# Fitting a nanobody to a methyltransferase: strands, helix and loops

How do you cover a surface that is greasy in one place and charged right beside it? That is the chemical problem here. Nonpolar side chains gain from being buried, while charged and polar groups pay to leave water and need a partner in return. Our site mixes both kinds across strands, a helical face and loops.

The target is a methyltransferase from the Terrabacteria group, or possibly one domain of it: MNNKILIRLYIPLIEEEYDIFIPINKRVGTIKQLLEKCISEQNDNGYVLAEDTNLYSKETGKVYDVQLLVKDTDLKNGSRVVLL

The starting binder is a nanobody: QVQLQESGGGLVQAGGSLRLSCAASGHTFSIYIMGWFRQAPGKEREFVGAIDWSDGDTSYADSVKDRFTISRDNAKNTVYLEMNNLKPEDTAVYYCAAFRLINRGGGVYVTPTYWGQGTQVTVSS

Co-folded model of the target and the binder:
Amino acid sequence: MNNKILIRLYIPLIEEEYDIFIPINKRVGTIKQLLEKCISEQNDNGYVLAEDTNLYSKETGKVYDVQLLVKDTDLKNGSRVVLL
Amino acid sequence: QVQLQESGGGLVQAGGSLRLSCAASGHTFSIYIMGWFRQAPGKEREFVGAIDWSDGDTSYADSVKDRFTISRDNAKNTVYLEMNNLKPEDTAVYYCAAFRLINRGGGVYVTPTYWGQGTQVTVSS
């Protein structure tokens, strides 16, 4: 699992929380799009993909830069993340 | 359909060691990651560590890194959590959980699908 981390993702729009392994060698923007697609499919398309969403650290409130690789951020196992 | 059964919990003095087991049965080929979580009274469930079912690679929460080790026995469909140098803060009910693969092309594993019933670990000072 050195190539993956577990995050706890909260999505306020649908009030759902997920424990998710994400790869560290992909850009944050790519991960965000994959997460949105996976969550929408799991919820019978009750979640609609939006252009303006961001990934935020729940602890610091900072927006993760979509151009960074996950491994180049402060994301680690147990990180709490909000998709809004 | 996967059934998970934890065992090996108990009372141990601080500084001691315990080994937990999680035996999987049923459709075990559908498991991609096996994880350990724990929950102390009045607290949220916390990730402890996980093992990739196919290659045996492991990952841990910072709080248990270097003290806990996860291993597997493919012949028995069993995952182990070896806990060393135990502290009172490790007192919790420990759960094993199985993650299914959701997005094969993206490598994303979402939300544990199957849970064990839990095993109590109590660390006395």

We number residues sequentially along each chain, without an antibody numbering scheme. Nothing here is measured: the structures are predicted, and every statement about binding is inferred from them.

At the outset, the nanobody's I33, F47, A50 and F99 gather around F21 on a target strand. Its CDR3 loop pairs backbone to backbone with target D19 and F21 and reaches helical L34 and C38. CDR2 meets target M1 and N77, while the framework forms salt bridges to target R8, R80 and K76.

Each step makes one substitution in the nanobody and compares the result with the parent sequence, meaning the best design so far. Only an improvement replaces the parent.

## 1. D57→A

We begin in CDR2, where D57 lies against target M1 and hydrogen-bonds to its backbone. With alanine here, predicted affinity is about the same, so the parent stays.

A57 still touches M1 but cannot make the hydrogen bond, and elsewhere the nanobody's I102 picks up target Q42. The bond seems to be worth little, perhaps because water can readily take its place at a chain end.

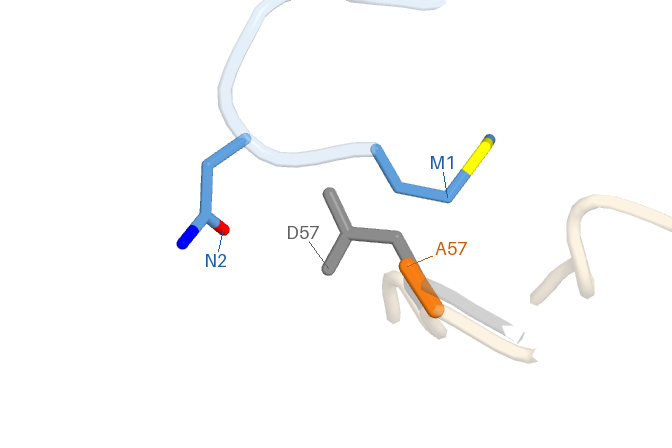
Close-up of D57→A with target M1 and N2, showing the old side chain in gray, the new one in orange and target residues in blue. These views use one predicted model apiece and draw its polar contacts as dashes; the text follows the consensus of the predictions, so the two can differ.

## 2. N103→V

N103, in CDR3, only grazes L34 and C38 on the target helix. The valine variant is predicted to bind more weakly and is set aside.

It has no reliably modelled position on the target, so there are no new contacts to read. The asparagine's faint contacts do not explain the loss, though a β-branched residue might disturb the shape of the loop.

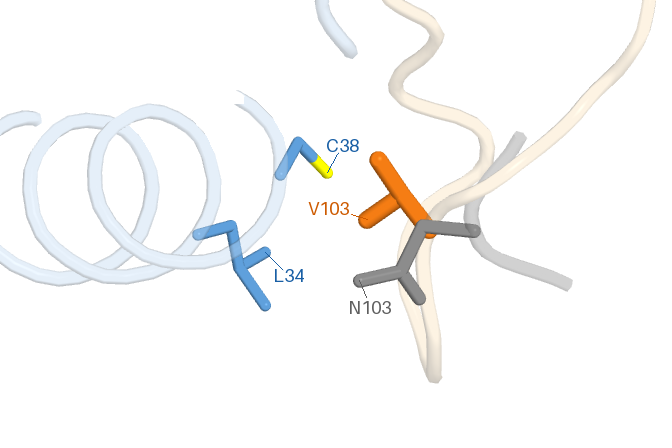
Close-up of N103→V with target L34 and C38.

## 3. F99→G

F99 in CDR3 rests its ring on target L6 and F21. Glycine removes the side chain altogether. Predicted affinity falls, and we keep the phenylalanine.

Again the model cannot settle on a complex. The likely cost is the lost cover over two nonpolar strand residues, possibly compounded by a more flexible loop.

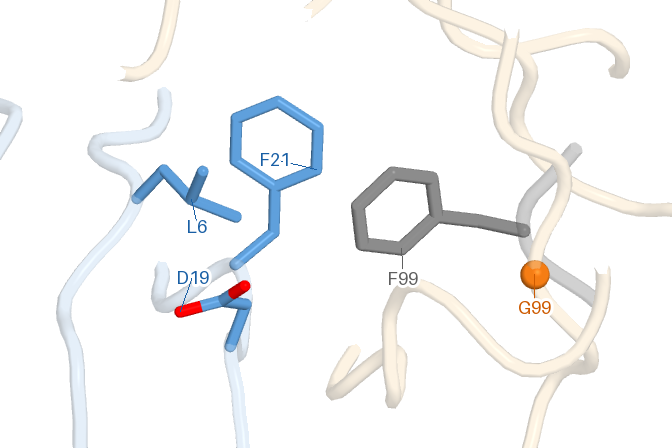
Close-up of F99→G with target L6, D19 and F21.

## 4. V110→F

Further along CDR3, V110 touches target Y18 and I20. Phenylalanine is predicted to improve binding, and this variant becomes the parent sequence.

The ring keeps contact with I20 and extends to target C38, I39 and Q42, while the nanobody's T111 now meets Y18. A larger hydrophobic side chain can span the space between strand and helix, which probably buries more nonpolar surface than valine can.

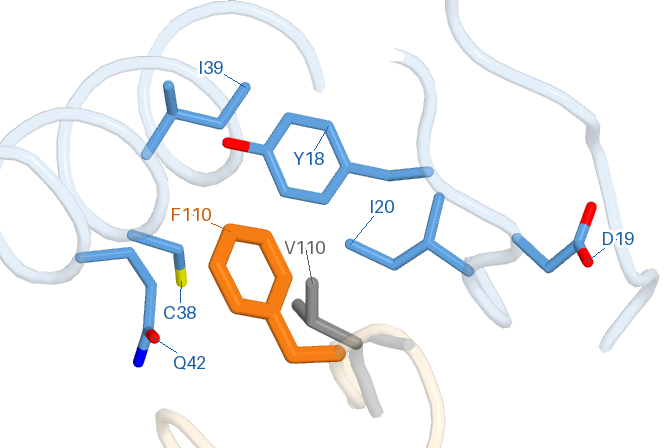
Close-up of V110→F with target Y18, D19, I20, C38, I39 and Q42.

## 5. F99→V

Return to F99 and its contacts with target L6 and F21, this time with valine. Predicted binding is much weaker, and the substitution is dropped.

No dependable binding geometry emerges. Taken with the glycine result, this suggests that being nonpolar is not enough: the position appears to need the reach or the flat face of the ring.

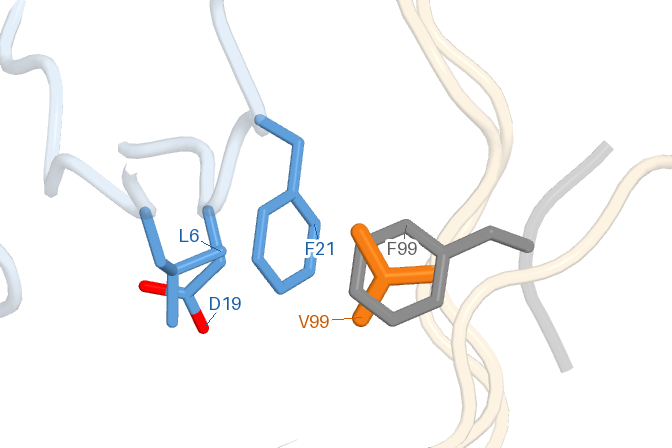
Close-up of F99→V with target L6, D19 and F21.

## 6. T113→Q

T113, late in CDR3, has no lasting contact with the target. Glutamine is predicted to boost binding greatly, and we carry it forward.

Q113 has no lasting contact either, but its neighbors rearrange. The nanobody's Y109 leaves target K4 and gains I22, P23 and L34. Its V108 loses target L34, and its framework F37 loses target D19. The benefit is therefore probably indirect, with CDR3 settling so that Y109 lies between strand and helix. Why glutamine would favor that arrangement is not clear from the contacts.

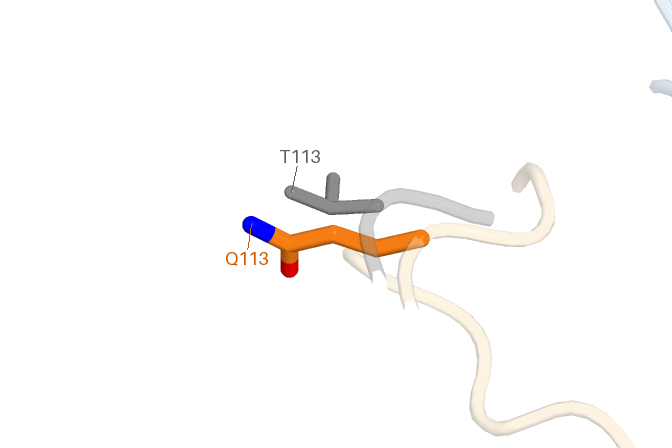
Close-up of T113→Q, with no target residue near enough to be drawn.

## 7. Y109→F

Y109 now sits among target I20, I22, P23, I31, L34 and L35. Phenylalanine deletes just its hydroxyl. Predicted affinity rises, giving us a new parent.

F109 keeps all of those contacts except I31. Elsewhere, the nanobody's F37 regains target D19, and its G105 backbone forms a hydrogen bond to target E41. Every side chain around this ring is nonpolar, so the likely gain comes from no longer burying a hydroxyl without a partner.

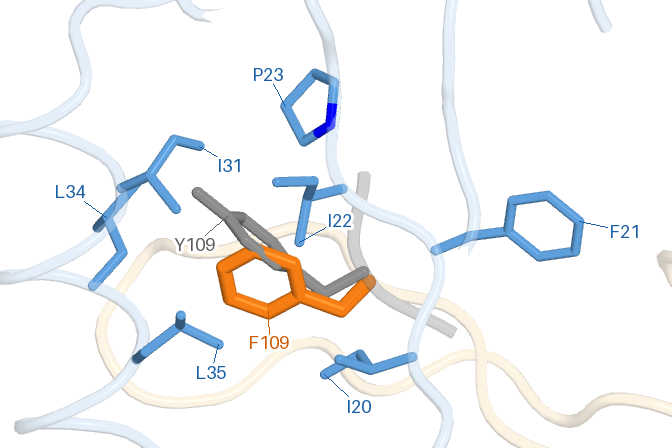
Close-up of Y109→F with target I20, F21, I22, P23, I31, L34 and L35.

## 8. T111→I

T111 in CDR3 hydrogen-bonds to the backbone of target D19. Isoleucine keeps the branching but has no hydroxyl. Predicted binding hardly changes, so threonine remains.

I111 lies against target I20 instead, and the bond from nanobody G105 to target E41 disappears. Added nonpolar contact may roughly offset the lost polar interactions.

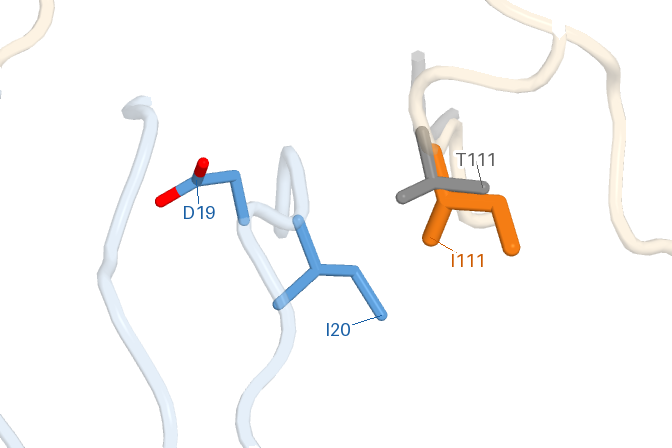
Close-up of T111→I with target D19 and I20.

## 9. R104→Q

R104 in CDR3 leans on C38 of the target helix. The variant with neutral glutamine is predicted to bind about as tightly as the parent, which we retain.

Q104 touches target E41 rather than C38. The arginine forms no salt bridge with that nearby glutamate, which may be why its charge is not missed.

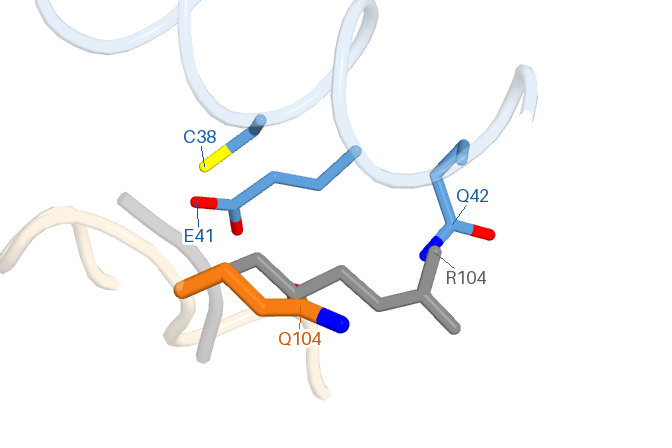
Close-up of R104→Q with target C38, E41 and Q42.

## 10. R104→I

Now replace the same arginine, still against target C38, with isoleucine. Predicted affinity holds level, and the parent is unchanged.

I104 touches target K37, C38 and E41. The nanobody's F109 gains target I31, while its G105 loses the bond to E41. Two of the isoleucine's neighbors are charged, so this probably exposed stretch of helix may offer little reward for hydrophobicity.

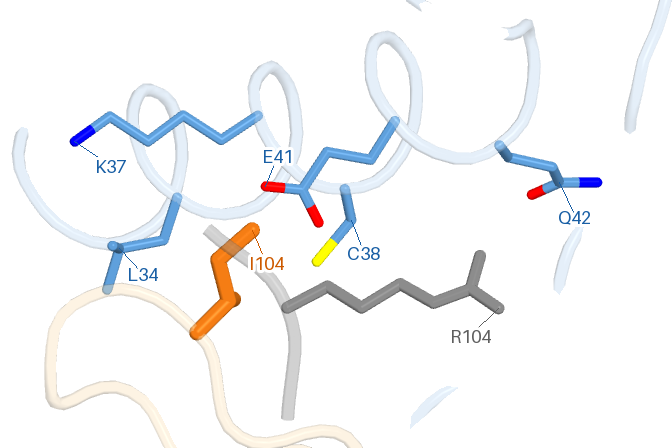
Close-up of R104→I with target L34, K37, C38, E41 and Q42.

## 11. I102→W

I102 in CDR3 also contacts target C38. With the much larger tryptophan, predicted binding is essentially unchanged, and isoleucine stays.

W102 reaches target Y18, I20, C38, I39 and Q42, and hydrogen-bonds to Q42. Nanobody V108, F109 and T111 gain target P23, I31 and I20, respectively, but T111 loses its bond to the D19 backbone. There is evidently room for the ring, though adjusting the loop may cost what it earns. More contacts need not mean tighter predicted binding.

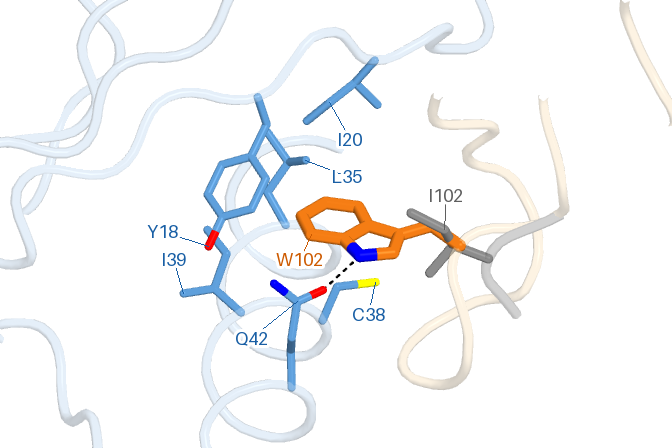
Close-up of I102→W with target Y18, I20, L35, C38, I39 and Q42.

## 12. D57→L

Back in CDR2, D57 still touches target M1 and bonds to its backbone. Leucine leaves predicted affinity where it was and is not adopted.

L57 keeps the contact without the hydrogen bond, just as alanine did. Acidic, small and larger nonpolar side chains all fare alike, suggesting that this position asks for little.

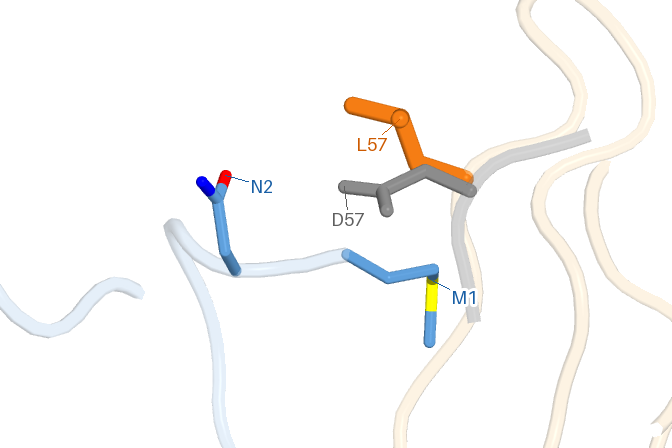
Close-up of D57→L with target M1 and N2.

## 13. I102→R

Next, I102, which rests on target C38, becomes arginine. This is predicted to impair binding severely, so the parent stands.

R102 makes only glancing contact with target C38 and Q42. Since tryptophan is tolerated, size alone is an unlikely cause. More plausibly, a charged group cannot settle into this largely nonpolar space, and the isoleucine's packing is lost with nothing in return.

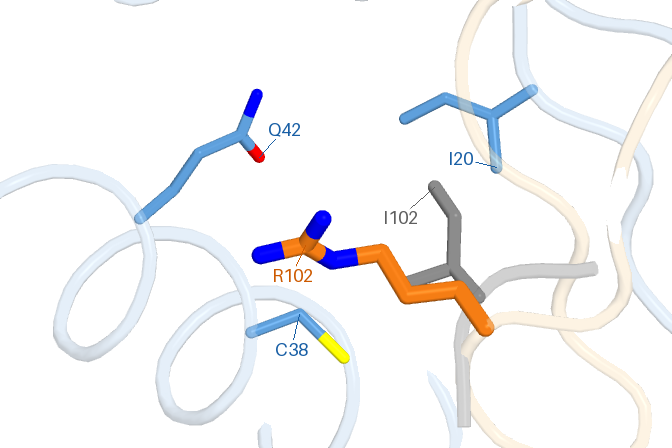
Close-up of I102→R with target I20, C38 and Q42.

## 14. G107→H

G107 in CDR3 just brushes target L34. With histidine, the nanobody is predicted to bind more weakly, and we keep glycine.

H107 does make contact, with target K26 and L34, while the bond from nanobody G105 to target E41 is lost. That bond also vanishes in harmless substitutions, so it is a poor explanation on its own. The loop may instead need the compactness or backbone freedom of glycine.

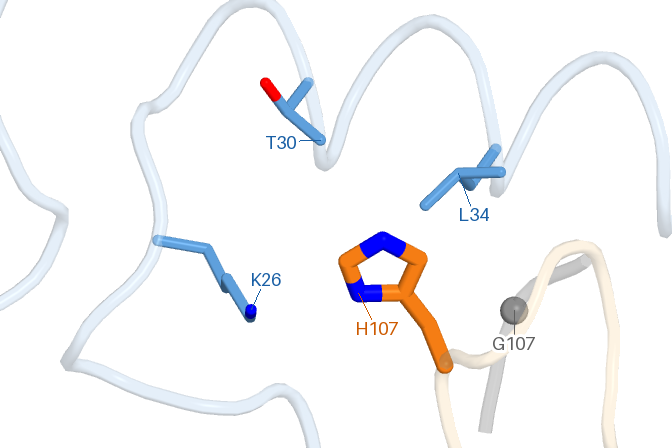
Close-up of G107→H with target K26, T30 and L34.

## 15. I51→V

I51 in CDR2 makes no consistent contact with the target. Shortening it to valine has no clear effect on predicted binding, and the parent carries on.

V51 lightly brushes target M1, which the nanobody's A50 now touches too. A conservative change at the margin of the interface probably has little to alter.

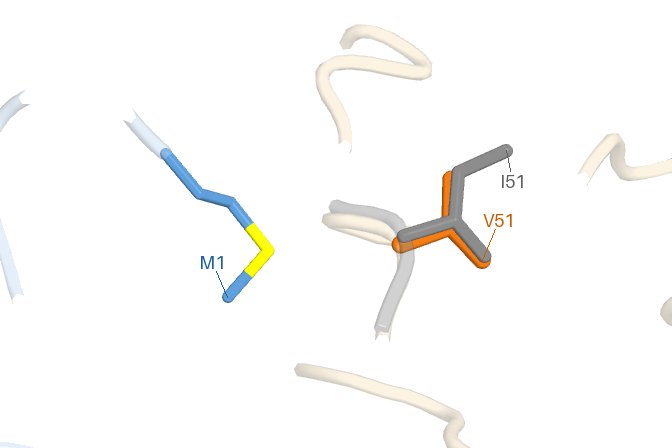
Close-up of I51→V with target M1.

## 16. F110→D

In the current parent, F110 is no longer where we first saw it. It lies against target K4 and F21 and pairs with the F21 backbone, as Y109 did at the start. Substitute aspartate, and predicted affinity falls sharply. Phenylalanine stays.

D110 preserves the backbone pairing, still touches F21 and even forms a salt bridge with K4, while the nanobody's F109 loses target P23. An ion pair with a flexible lysine apparently cannot repay the loss of the ring and the cost of placing a carboxylate against F21.

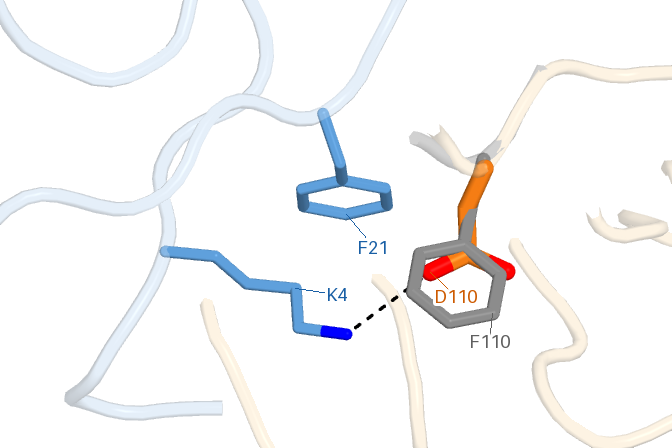
Close-up of F110→D with target K4 and F21.

## 17. S59→K

S59 in CDR2 touches target M1 and hydrogen-bonds to target N77. Lysine is predicted to diminish binding substantially and is not kept.

K59 bonds to the backbone of target M1 and K4 and touches M1, F21 and N77. But the serine's bond is gone, along with three framework interactions: F47 against target N77, the Y60 backbone bond to N77, and the salt bridge from D62 to target K76. The long side chain seems to push the framework away from this target loop.

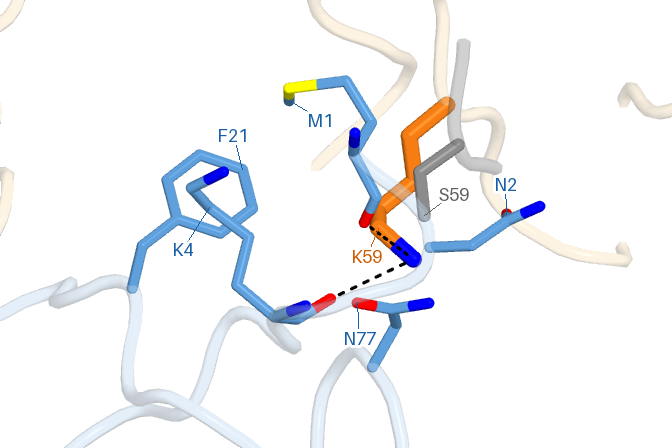
Close-up of S59→K with target M1, N2, K4, F21 and N77.

## 18. R104→Y

R104, against target C38, is now exchanged for tyrosine. Predicted binding is neither clearly stronger nor weaker, so arginine remains.

Y104 touches target C38 and E41, and nanobody G105 again loses its bond to E41. Charged, polar, aliphatic and aromatic residues all perform similarly here, as we might expect at an exposed rim.

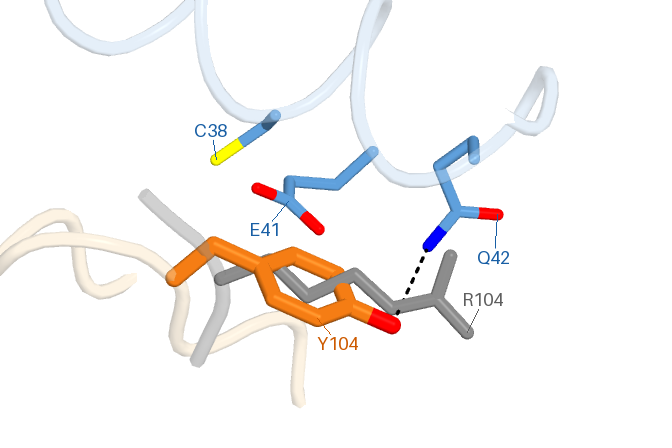
Close-up of R104→Y with target C38, E41 and Q42.

## The resulting design

The best design overall carries Y109→F/V110→F/T113→Q: QVQLQESGGGLVQAGGSLRLSCAASGHTFSIYIMGWFRQAPGKEREFVGAIDWSDGDTSYADSVKDRFTISRDNAKNTVYLEMNNLKPEDTAVYYCAAFRLINRGGGVFFTPQYWGQGTQVTVSS

It is predicted to bind much more tightly than the starting nanobody, and its interface is modelled with confidence.

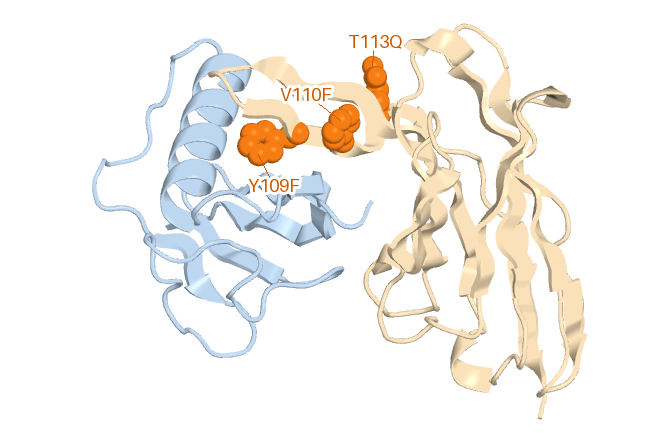
The whole final complex, with the target in pale blue, the nanobody in pale orange and the side chains that differ from the start as orange spheres.

## What this target wants from a binder

The predictions favor aromatic rings at three CDR3 positions. F99 covers target L6 and F21, F109 fills the nonpolar space lined by target I20, I22, P23, L34 and L35, and F110 lies over target K4 and F21. They also favor glutamine over threonine at nanobody position 113, probably for its effect on the loop, and a hydrophobic residue at 102, facing target C38.

Around that core, the predictions favor a small hydrogen-bonding serine at nanobody position 59, which leaves F47, Y60 and D62 in reach of the target's K76–N77 loop. The framework salt bridges from E44 to target R8 and R80 are present in both the starting and final models, but no substitution tests them. Nanobody positions 51, 57, 104 and 111 tolerate the replacements tried, without predicted gain.

What the predictions disfavor in the nanobody is shrinking F99, a hydroxyl on the ring at 109, arginine at 102, aspartate at 110, lysine at 59, and replacing N103 with valine or G107 with histidine. Overall, they favor nonpolar cover for this target's nonpolar patches, even when giving it up would buy a new salt bridge.